Varying a minibinder against a Drosophila C-type lectin domain-containing protein

On this target, a C-type lectin domain-containing protein from Drosophila, the binder covers a strand edge, a neighbouring helix and parts of nearby loops. The strand offers backbone hydrogen bonds, while the helix presents valines beside an aspartate and a serine.

Target sequence: MPTPTDPSQLVESNRTVVNVDAESKYQTNFPIQIGNKFYRAETNLKANWHQAAHNCRKLGGHLLNIESSTEMDVILSVIPSSRYWTSGNCLAKDRVWISIAAGEAMPYLRWQEGEPNNLFGEEFCVEIKRTLLNDEDCGANLNYICEAKTL

Starting binder, 66 residues: MEQEVYIRRIFEGNATVFLVRRSSEGMFVTLLSEEDMRKVNSMTPESIVQFVRDKGIEFTPVKVEN

Predicted starting complex, target first:
């Protein structure tokens, strides 16, 4: 019954590659298809985490909800290198990392070394930085990744 | 439409292999199955390319990055 929040457990159980026979589909707002999931990397308009979350919802999706190391590695291999907001945050309860997309614990965590470092007590949102997760001030203006809603 | 094979080793020497198909409409990425990923994990880059070709998919190989 427990929701998995331990990134090491998720990483091990999620070495499984998403096995896809998915048809190629046209998606105007989400031009990147990986398996059955569709994405948009917004690199032309930086936003704080709150605006980025809203922007993804307006497009018919949500901020990226990372479900495995393979998903993270593949998407980062096919989009420009940058810092990107994700669905991860602990805004509702300090140090409880949830996905704004799912409303549940983040399914996959791969933090930079040293764990989340809330050095100034103000870093409640999760970004991808140098291929790893980092907590960051939600007010920072970053690029972001949107993921389409599941059909 | 052009297909490319990406072979990327990510931490601990594990290979992640995927195909990318691009068009004016978007990008479609296909991953190997879990079983096939495990098979290719011990292969050289050249063997991985041949393994993907044996699946019958036409593609332009892309170098493995570590």
């Amino acid at each position: 019954m427990p929701t998995p929040t331990d990134p090491s457990q998720l990483v091990e159980s999620n070495r499984t590659v998403v096995n896809v026979d998915a048809e190629s589909k046209y998606q105007t707002n989400f031009p990147i298809q990986i398996g059955n999931k569709f994405y948009r990397a917004e690199t032309n308009l930086k936003a704080n985490w709150h605006q980025a979350a809203h922007n993804c919802r307006k497009l018919g999706g949500h901020l990226l909800n990372i479900e495995s190391s393979t998903e993270m590695d593949v998407i980062l291999s096919v989009i420009p290198s940058s810092r990107y907001w994700t669905s991860g945050n602990c805004l509702a309860k300090d140090r409880v990392w949830i996905s704004i997309a799912a409303g549940e614990a983040m399914p996959y965590l791969r933090w930079q070394e040293g764990e989340p470092n809330n050095l100034f007590g103000e870093e409640f949102c999760v970004e991808i930085k140098r291929t790893l997760l980092n907590d960051e001030d939600c007010g920072a203006n970053l690029n972001y990744i949107c993921e389409a809603k599941t059909l | 439409m052009e297909q490319e094979v990406y072979i990327r080793r990510i931490f601990e020497g594990n290979a992640t292999v995927f195909l990318v198909r691009r068009s004016s409409e978007g990008m479609f990425v296909t991953l190997l199955s879990e079983e096939d990923m495990r098979k290719v994990n011990s292969m050289t880059p050249e063997s991985i390319v041949q393994f993907v070709r044996d699946k019958g998919i036409e593609f332009t190989p892309v170098k493995v990055e570590n």

The binder's third strand pairs with the target's edge: Met27 forms backbone hydrogen bonds with target Pro31 and Gln33, and Val29 with target Gln33 and Gly35. Along the helix, binder Phe18 rests on target Val74, binder Ile10 lies against target Asp73, and binder Arg8 hydrogen-bonds to target Ser77.

Every structure and outcome here is a computed prediction, not a laboratory measurement. Each mutant is built on and compared with the current lead, initially the starting binder.

Mutant 1. The replacement p.Ile10Asp, in the first strand, gives a predicted gain and is carried forward. Isoleucine lies against target Asp73, whereas aspartate keeps no stable contact, and the binder shifts. Removing a hydrophobic group from beside a charged one may help, though no new contact accounts for the gain.

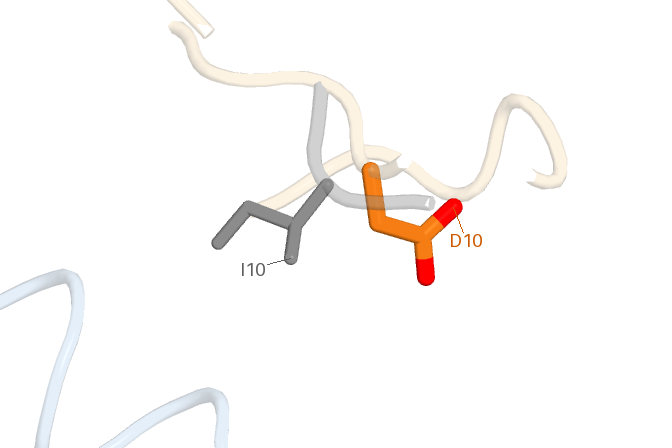
The p.Ile10Asp site with the old binder overlaid on the new pose, old side chain gray and new orange; target residues, blue in other close-ups, are too distant to appear. In every panel, a dashed line is a polar contact in that particular model; the discussion ignores those that don't recur across predictions.

Mutant 2. In a binder loop, p.Thr60Val is predicted to be roughly neutral and is not kept. Threonine has no lasting contact, while the similarly sized but nonpolar valine meets target Glu12 in a shifted pose. An added contact need not improve a design.

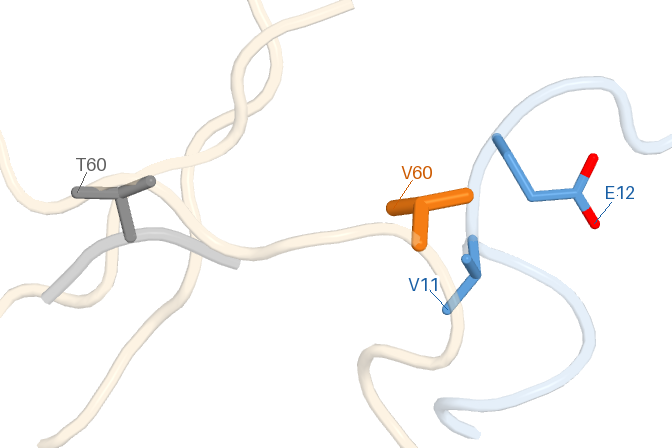
The p.Thr60Val site beside target Val11 and Glu12, with the old binder overlaid on the new pose.

Mutant 3. A predicted loss follows p.Phe18Leu in the second strand. In the current lead, the aromatic ring covers target Val74 and Ser77; with leucine, the binder cannot be placed reliably. Leucine is also hydrophobic, so the ring's size or flat shape probably matters against this helix.

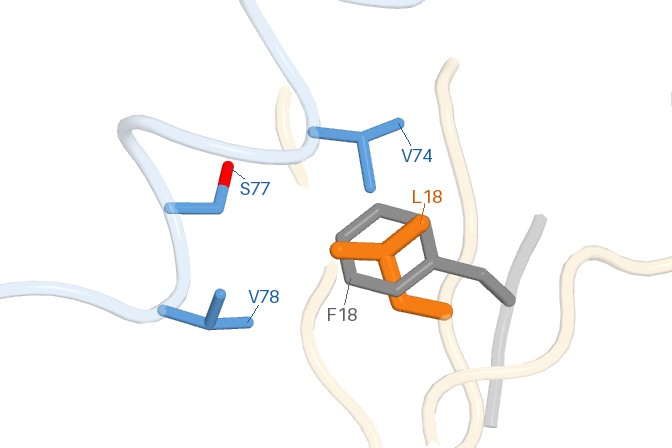
The p.Phe18Leu site with target Val74, Ser77 and Val78.

Mutant 4. In the third strand, p.Phe28Leu is predicted to be beneficial and joins the current lead. Both side chains lean on target Gln33, but the binder moves and its Glu65 gains a hydrogen bond to target Ser77. The smaller residue may let the whole binder settle more favorably.

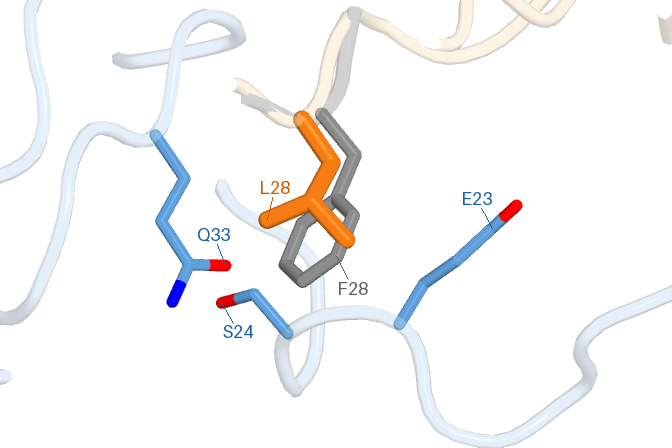
The p.Phe28Leu site with target Glu23, Ser24 and Gln33.

Mutant 5. The third-strand replacement p.Val29Trp brings a large predicted loss. Valine shares a backbone hydrogen bond with target Gln33 and fits against target Ile34, whereas the tryptophan mutant has no dependable pose. The bulky indole probably cannot fit while the two strands stay paired.

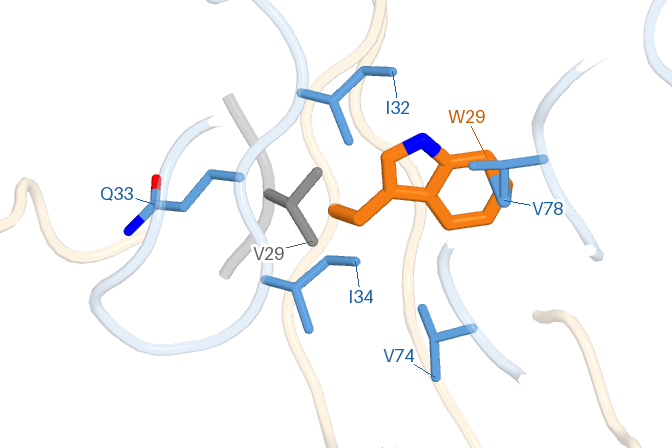
The p.Val29Trp site among target Ile32, Gln33, Ile34, Val74 and Val78.

Mutant 6. With p.Ser23Arg in the second strand, the prediction is essentially unchanged, so the current lead stands. Serine has no regular partner on the target, and the longer arginine only grazes target Gln27 and Gln33 as the binder shifts. Such glancing contact appears to add little.

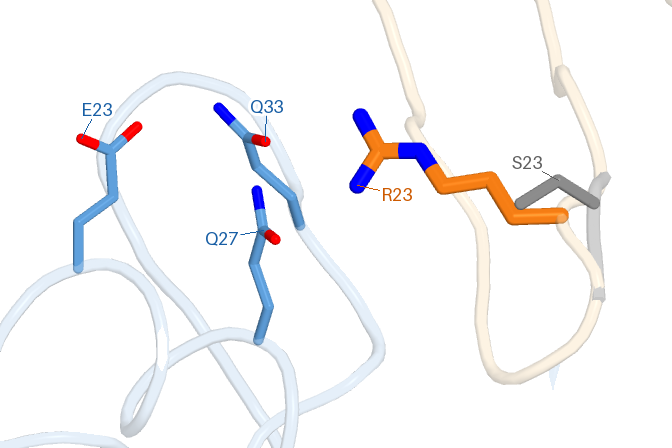
The p.Ser23Arg site with target Glu23, Gln27 and Gln33.

Mutant 7. Back in the third strand, p.Val29Asp is predicted to be strongly deleterious. Valine's contacts with target Gln33 and Ile34 give way to an uncertain placement of the binder. Aspartate favors strands less and would bring charge into a hydrophobic spot. Together with the tryptophan result, this suggests a need for both modest size and nonpolar character.

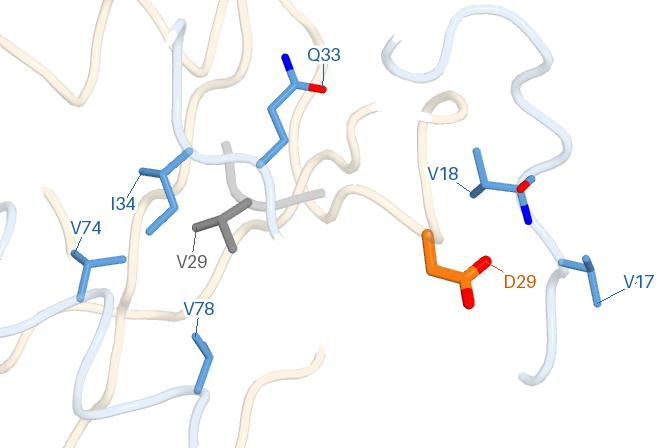
The p.Val29Asp mutant overlaid on the earlier pose, with target residues including Gln33, Ile34, Val74 and Val78.

Mutant 8. Combining p.Met27Glu and p.Leu28Gln in the third strand produces a large predicted loss. In the current lead, Met27 nestles against target Ile32 and Val78, and Leu28 against target Gln33; the mutant yields no trustworthy pose. Glutamate facing two hydrophobic residues is a plausible cause, but the replacements cannot be judged separately.

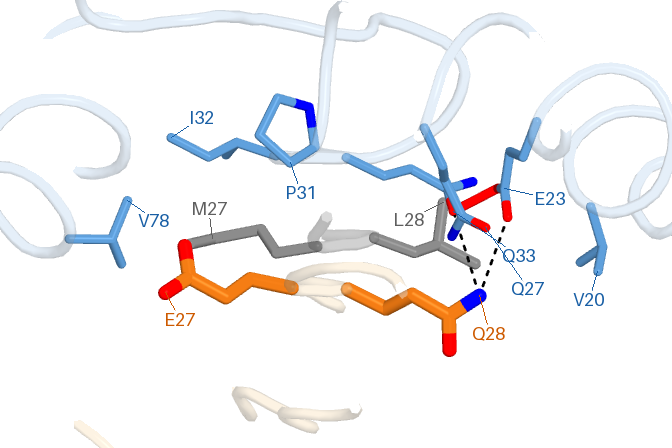
The p.Met27Glu and p.Leu28Gln sites, with target residues including Pro31, Ile32, Gln33 and Val78.

Mutant 9. The second-strand pair p.Phe18Ile and p.Arg21Thr is predicted to be highly deleterious. Isoleucine retains phenylalanine's contact with target Val74, yet the binder adopts a different pose. Binder position 21 holds no stable contact before or after. Losing the ring may be responsible, as with leucine, although the threonine could contribute.

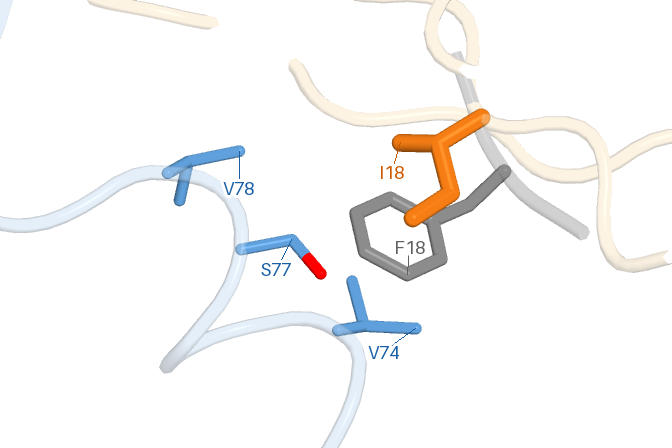
The p.Phe18Ile site with target Val74, Ser77 and Val78.

Mutant 10. Together, p.Arg21Val in the second strand and p.Glu58Leu in a loop give a predicted loss. Neither position consistently touches the target in either design. The binder nevertheless shifts, losing the contact of its Arg8 with target Asp73 and the hydrogen bond from its Glu65 to target Ser77. Exchanging these charged residues for hydrophobic ones seems to act indirectly.

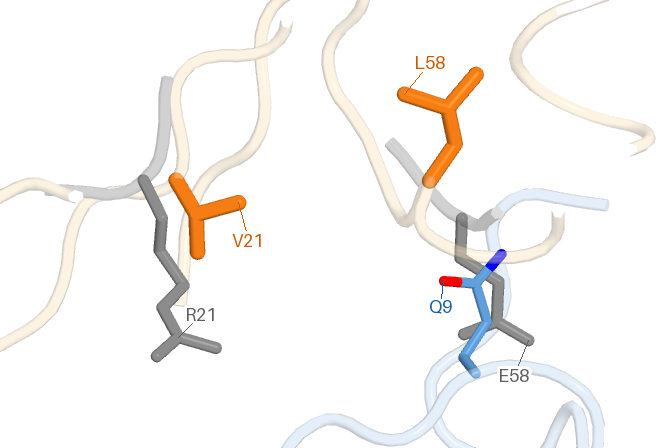
The p.Arg21Val and p.Glu58Leu sites with target Gln9, the old binder overlaid on the new pose.

Mutant 11. Pairing p.Phe11Glu in a loop with p.Pro61Ala in the fourth strand yields a predicted gain, and both are kept. The pose shifts, but neither position has a persistent target contact before or after, so contacts leave the gain unexplained. In general, glutamate suits an exposed loop, and alanine restores a backbone hydrogen-bond donor that proline lacks; either could help.

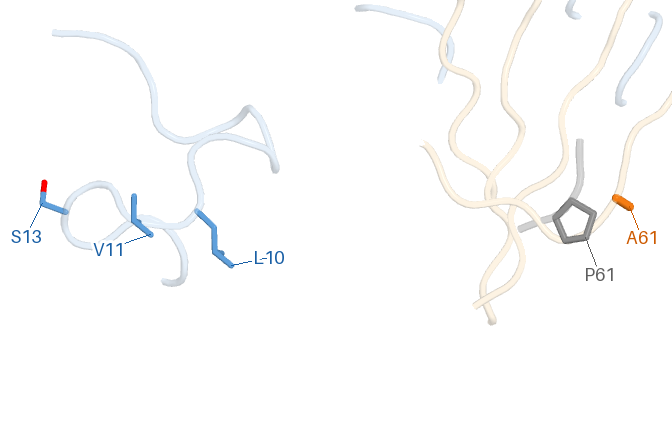
The p.Pro61Ala site with target Leu10, Val11 and Ser13.

Mutant 12. For p.Phe18Ser with p.Leu28His, in the second and third strands, the result is a large predicted loss. Serine trades the ring's packing for a hydrogen bond to target Ser77, while histidine still meets target Gln33. As the binder shifts, its Tyr6 reaches target Val78, and its Arg8 abandons a salt bridge with target Asp73 to touch target Leu76 and hydrogen-bond to that residue's backbone. Binder Glu65 also loses its bond to target Ser77. The new contacts apparently cannot make up for those lost.

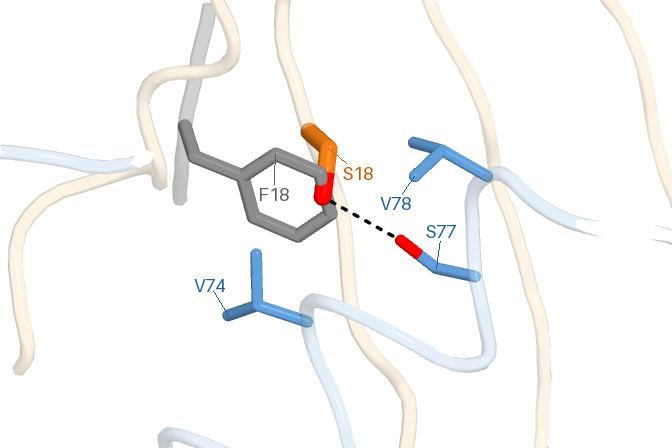
The p.Phe18Ser site with target Val74, Ser77 and Val78.

Mutant 13. In the first strand, p.Arg8Lys is predicted to be about neutral, and arginine stays. Lysine keeps the positive charge and still lies against target Asp73, but without arginine's salt bridge. That particular bond therefore appears dispensable.

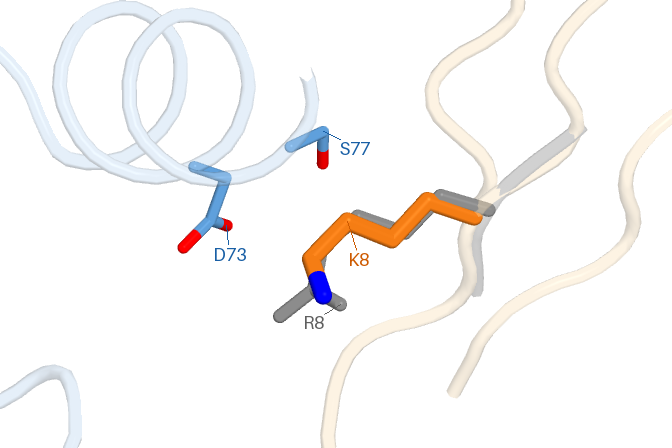
The p.Arg8Lys site with target Asp73 and Ser77.

Mutant 14. Introducing p.Arg8Ile and p.Met27Phe, in the first and third strands, leads to a large predicted loss. Isoleucine touches target Asp73 but cannot form a salt bridge, and binder Glu65 loses its bond to target Ser77. Phenylalanine preserves methionine's backbone pairing and its contacts with target Ile32 and Val78. The missing positive charge, the stiffer and bulkier ring, or both may be responsible.

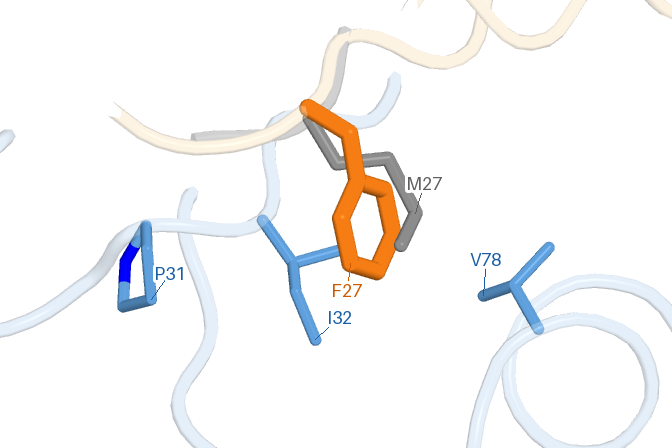
The p.Met27Phe site with target Pro31, Ile32 and Val78.

Mutant 15. The combination of p.Leu31Arg in the third strand and p.Glu65Lys in the fourth is predicted to be deleterious. Leucine only brushes target Ile34 and Thr70, whereas arginine rests on Thr70. Lysine stays against target Ser77 without glutamate's hydrogen bond. Added charge near a hydrophobic patch may be unfavorable, but neither replacement is tested alone.

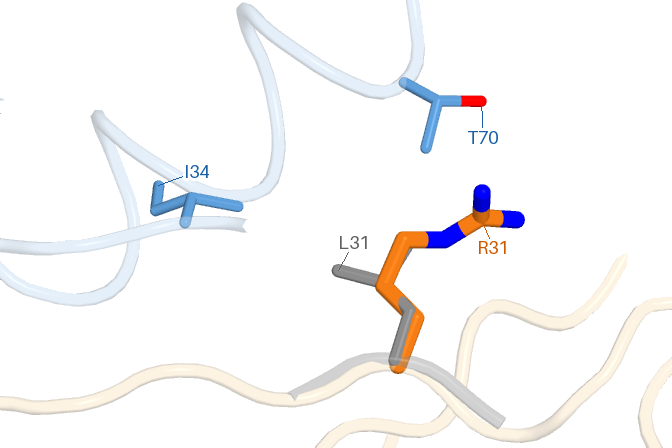
The p.Leu31Arg site with target Ile34 and Thr70.

Mutant 16. The combination of p.Thr16Ile in the second strand and p.Glu65Leu in the fourth is predicted to be beneficial, and both enter the current lead. Threonine skims target Thr70 and Val74, while isoleucine sits against target Asp73. Leucine exchanges glutamate's hydrogen bond for packing against target Ser77. In the shifted pose, binder Arg8 hydrogen-bonds to that serine and gives up its salt bridge with target Asp73. Closer nonpolar coverage of the helix may explain the joint gain.

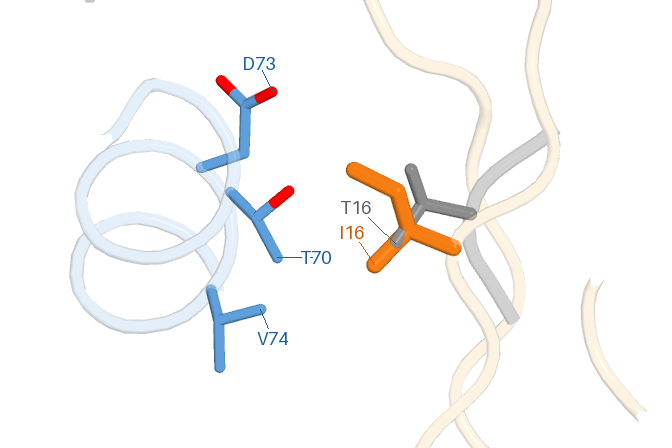
The p.Thr16Ile site with target Thr70, Asp73 and Val74.

Mutant 17. Making p.Glu11Ser in a loop and p.Thr30Glu in the third strand is predicted to be close to neutral, and neither is retained. Glutamate's faint contact with target Arg110 disappears with serine, and binder position 30 has no firm contact either way. Both sites seem to tolerate these polar alternatives.

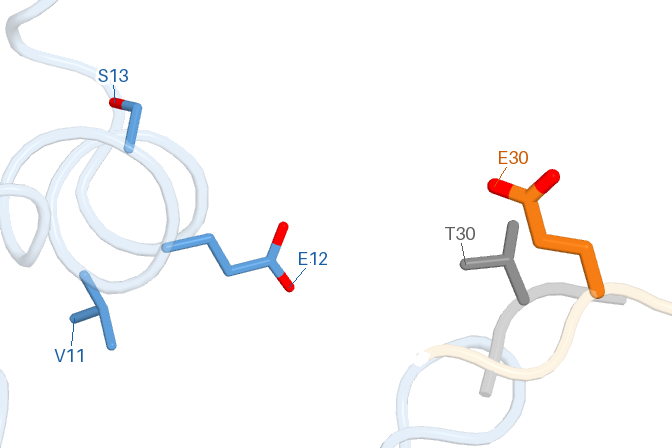
The p.Thr30Glu site with target Val11, Glu12 and Ser13.

The best design overall is mutant 16, which carries p.Ile10Asp, p.Phe11Glu, p.Thr16Ile, p.Phe28Leu, p.Pro61Ala and p.Glu65Leu. It shows a large predicted gain over the starting binder, and its interface is modelled with confidence.

Final sequence: MEQEVYIRRDEEGNAIVFLVRRSSEGMLVTLLSEEDMRKVNSMTPESIVQFVRDKGIEFTAVKVLN

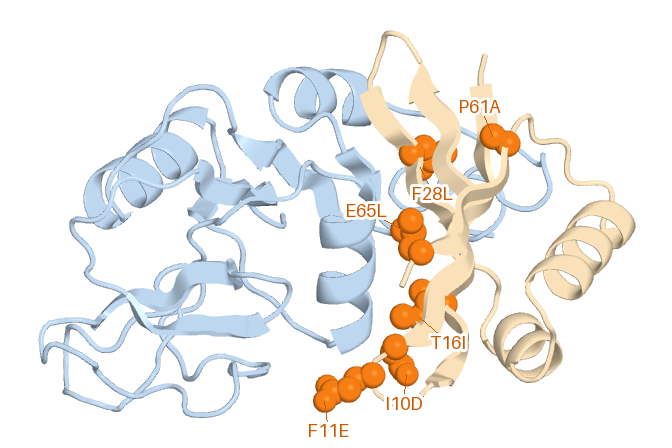
The whole final complex, target pale blue and binder pale orange, with side chains that differ from the start as orange spheres.

Against this target, the predictions favor a binder strand that pairs with the backbone of target Pro31 and Gln33 and carries well-fitted hydrophobic side chains. That means a flexible methionine at binder position 27 against target Ile32 and Val78, leucine in preference to phenylalanine at 28, and a compact valine at 29 against target Ile34.

Over the helix, they favor an aromatic ring at binder position 18, which shares target Val74 with binder Leu31. A long, positive side chain at 8 suits the region of target Asp73, and nonpolar residues at 16 and 65 are favored as a pair against target Asp73 and Ser77. Binder positions 10 and 11 can be polar.

The clearest things to avoid, by these predictions, are bulk or negative charge at binder position 29 and loss of the ring at 18. Charge or an aromatic ring at 27, polar residues at 28, isoleucine at 8, removal of the arginine at 21, and positive charges at 31 and 65 also warrant caution, though that evidence comes only from paired replacements.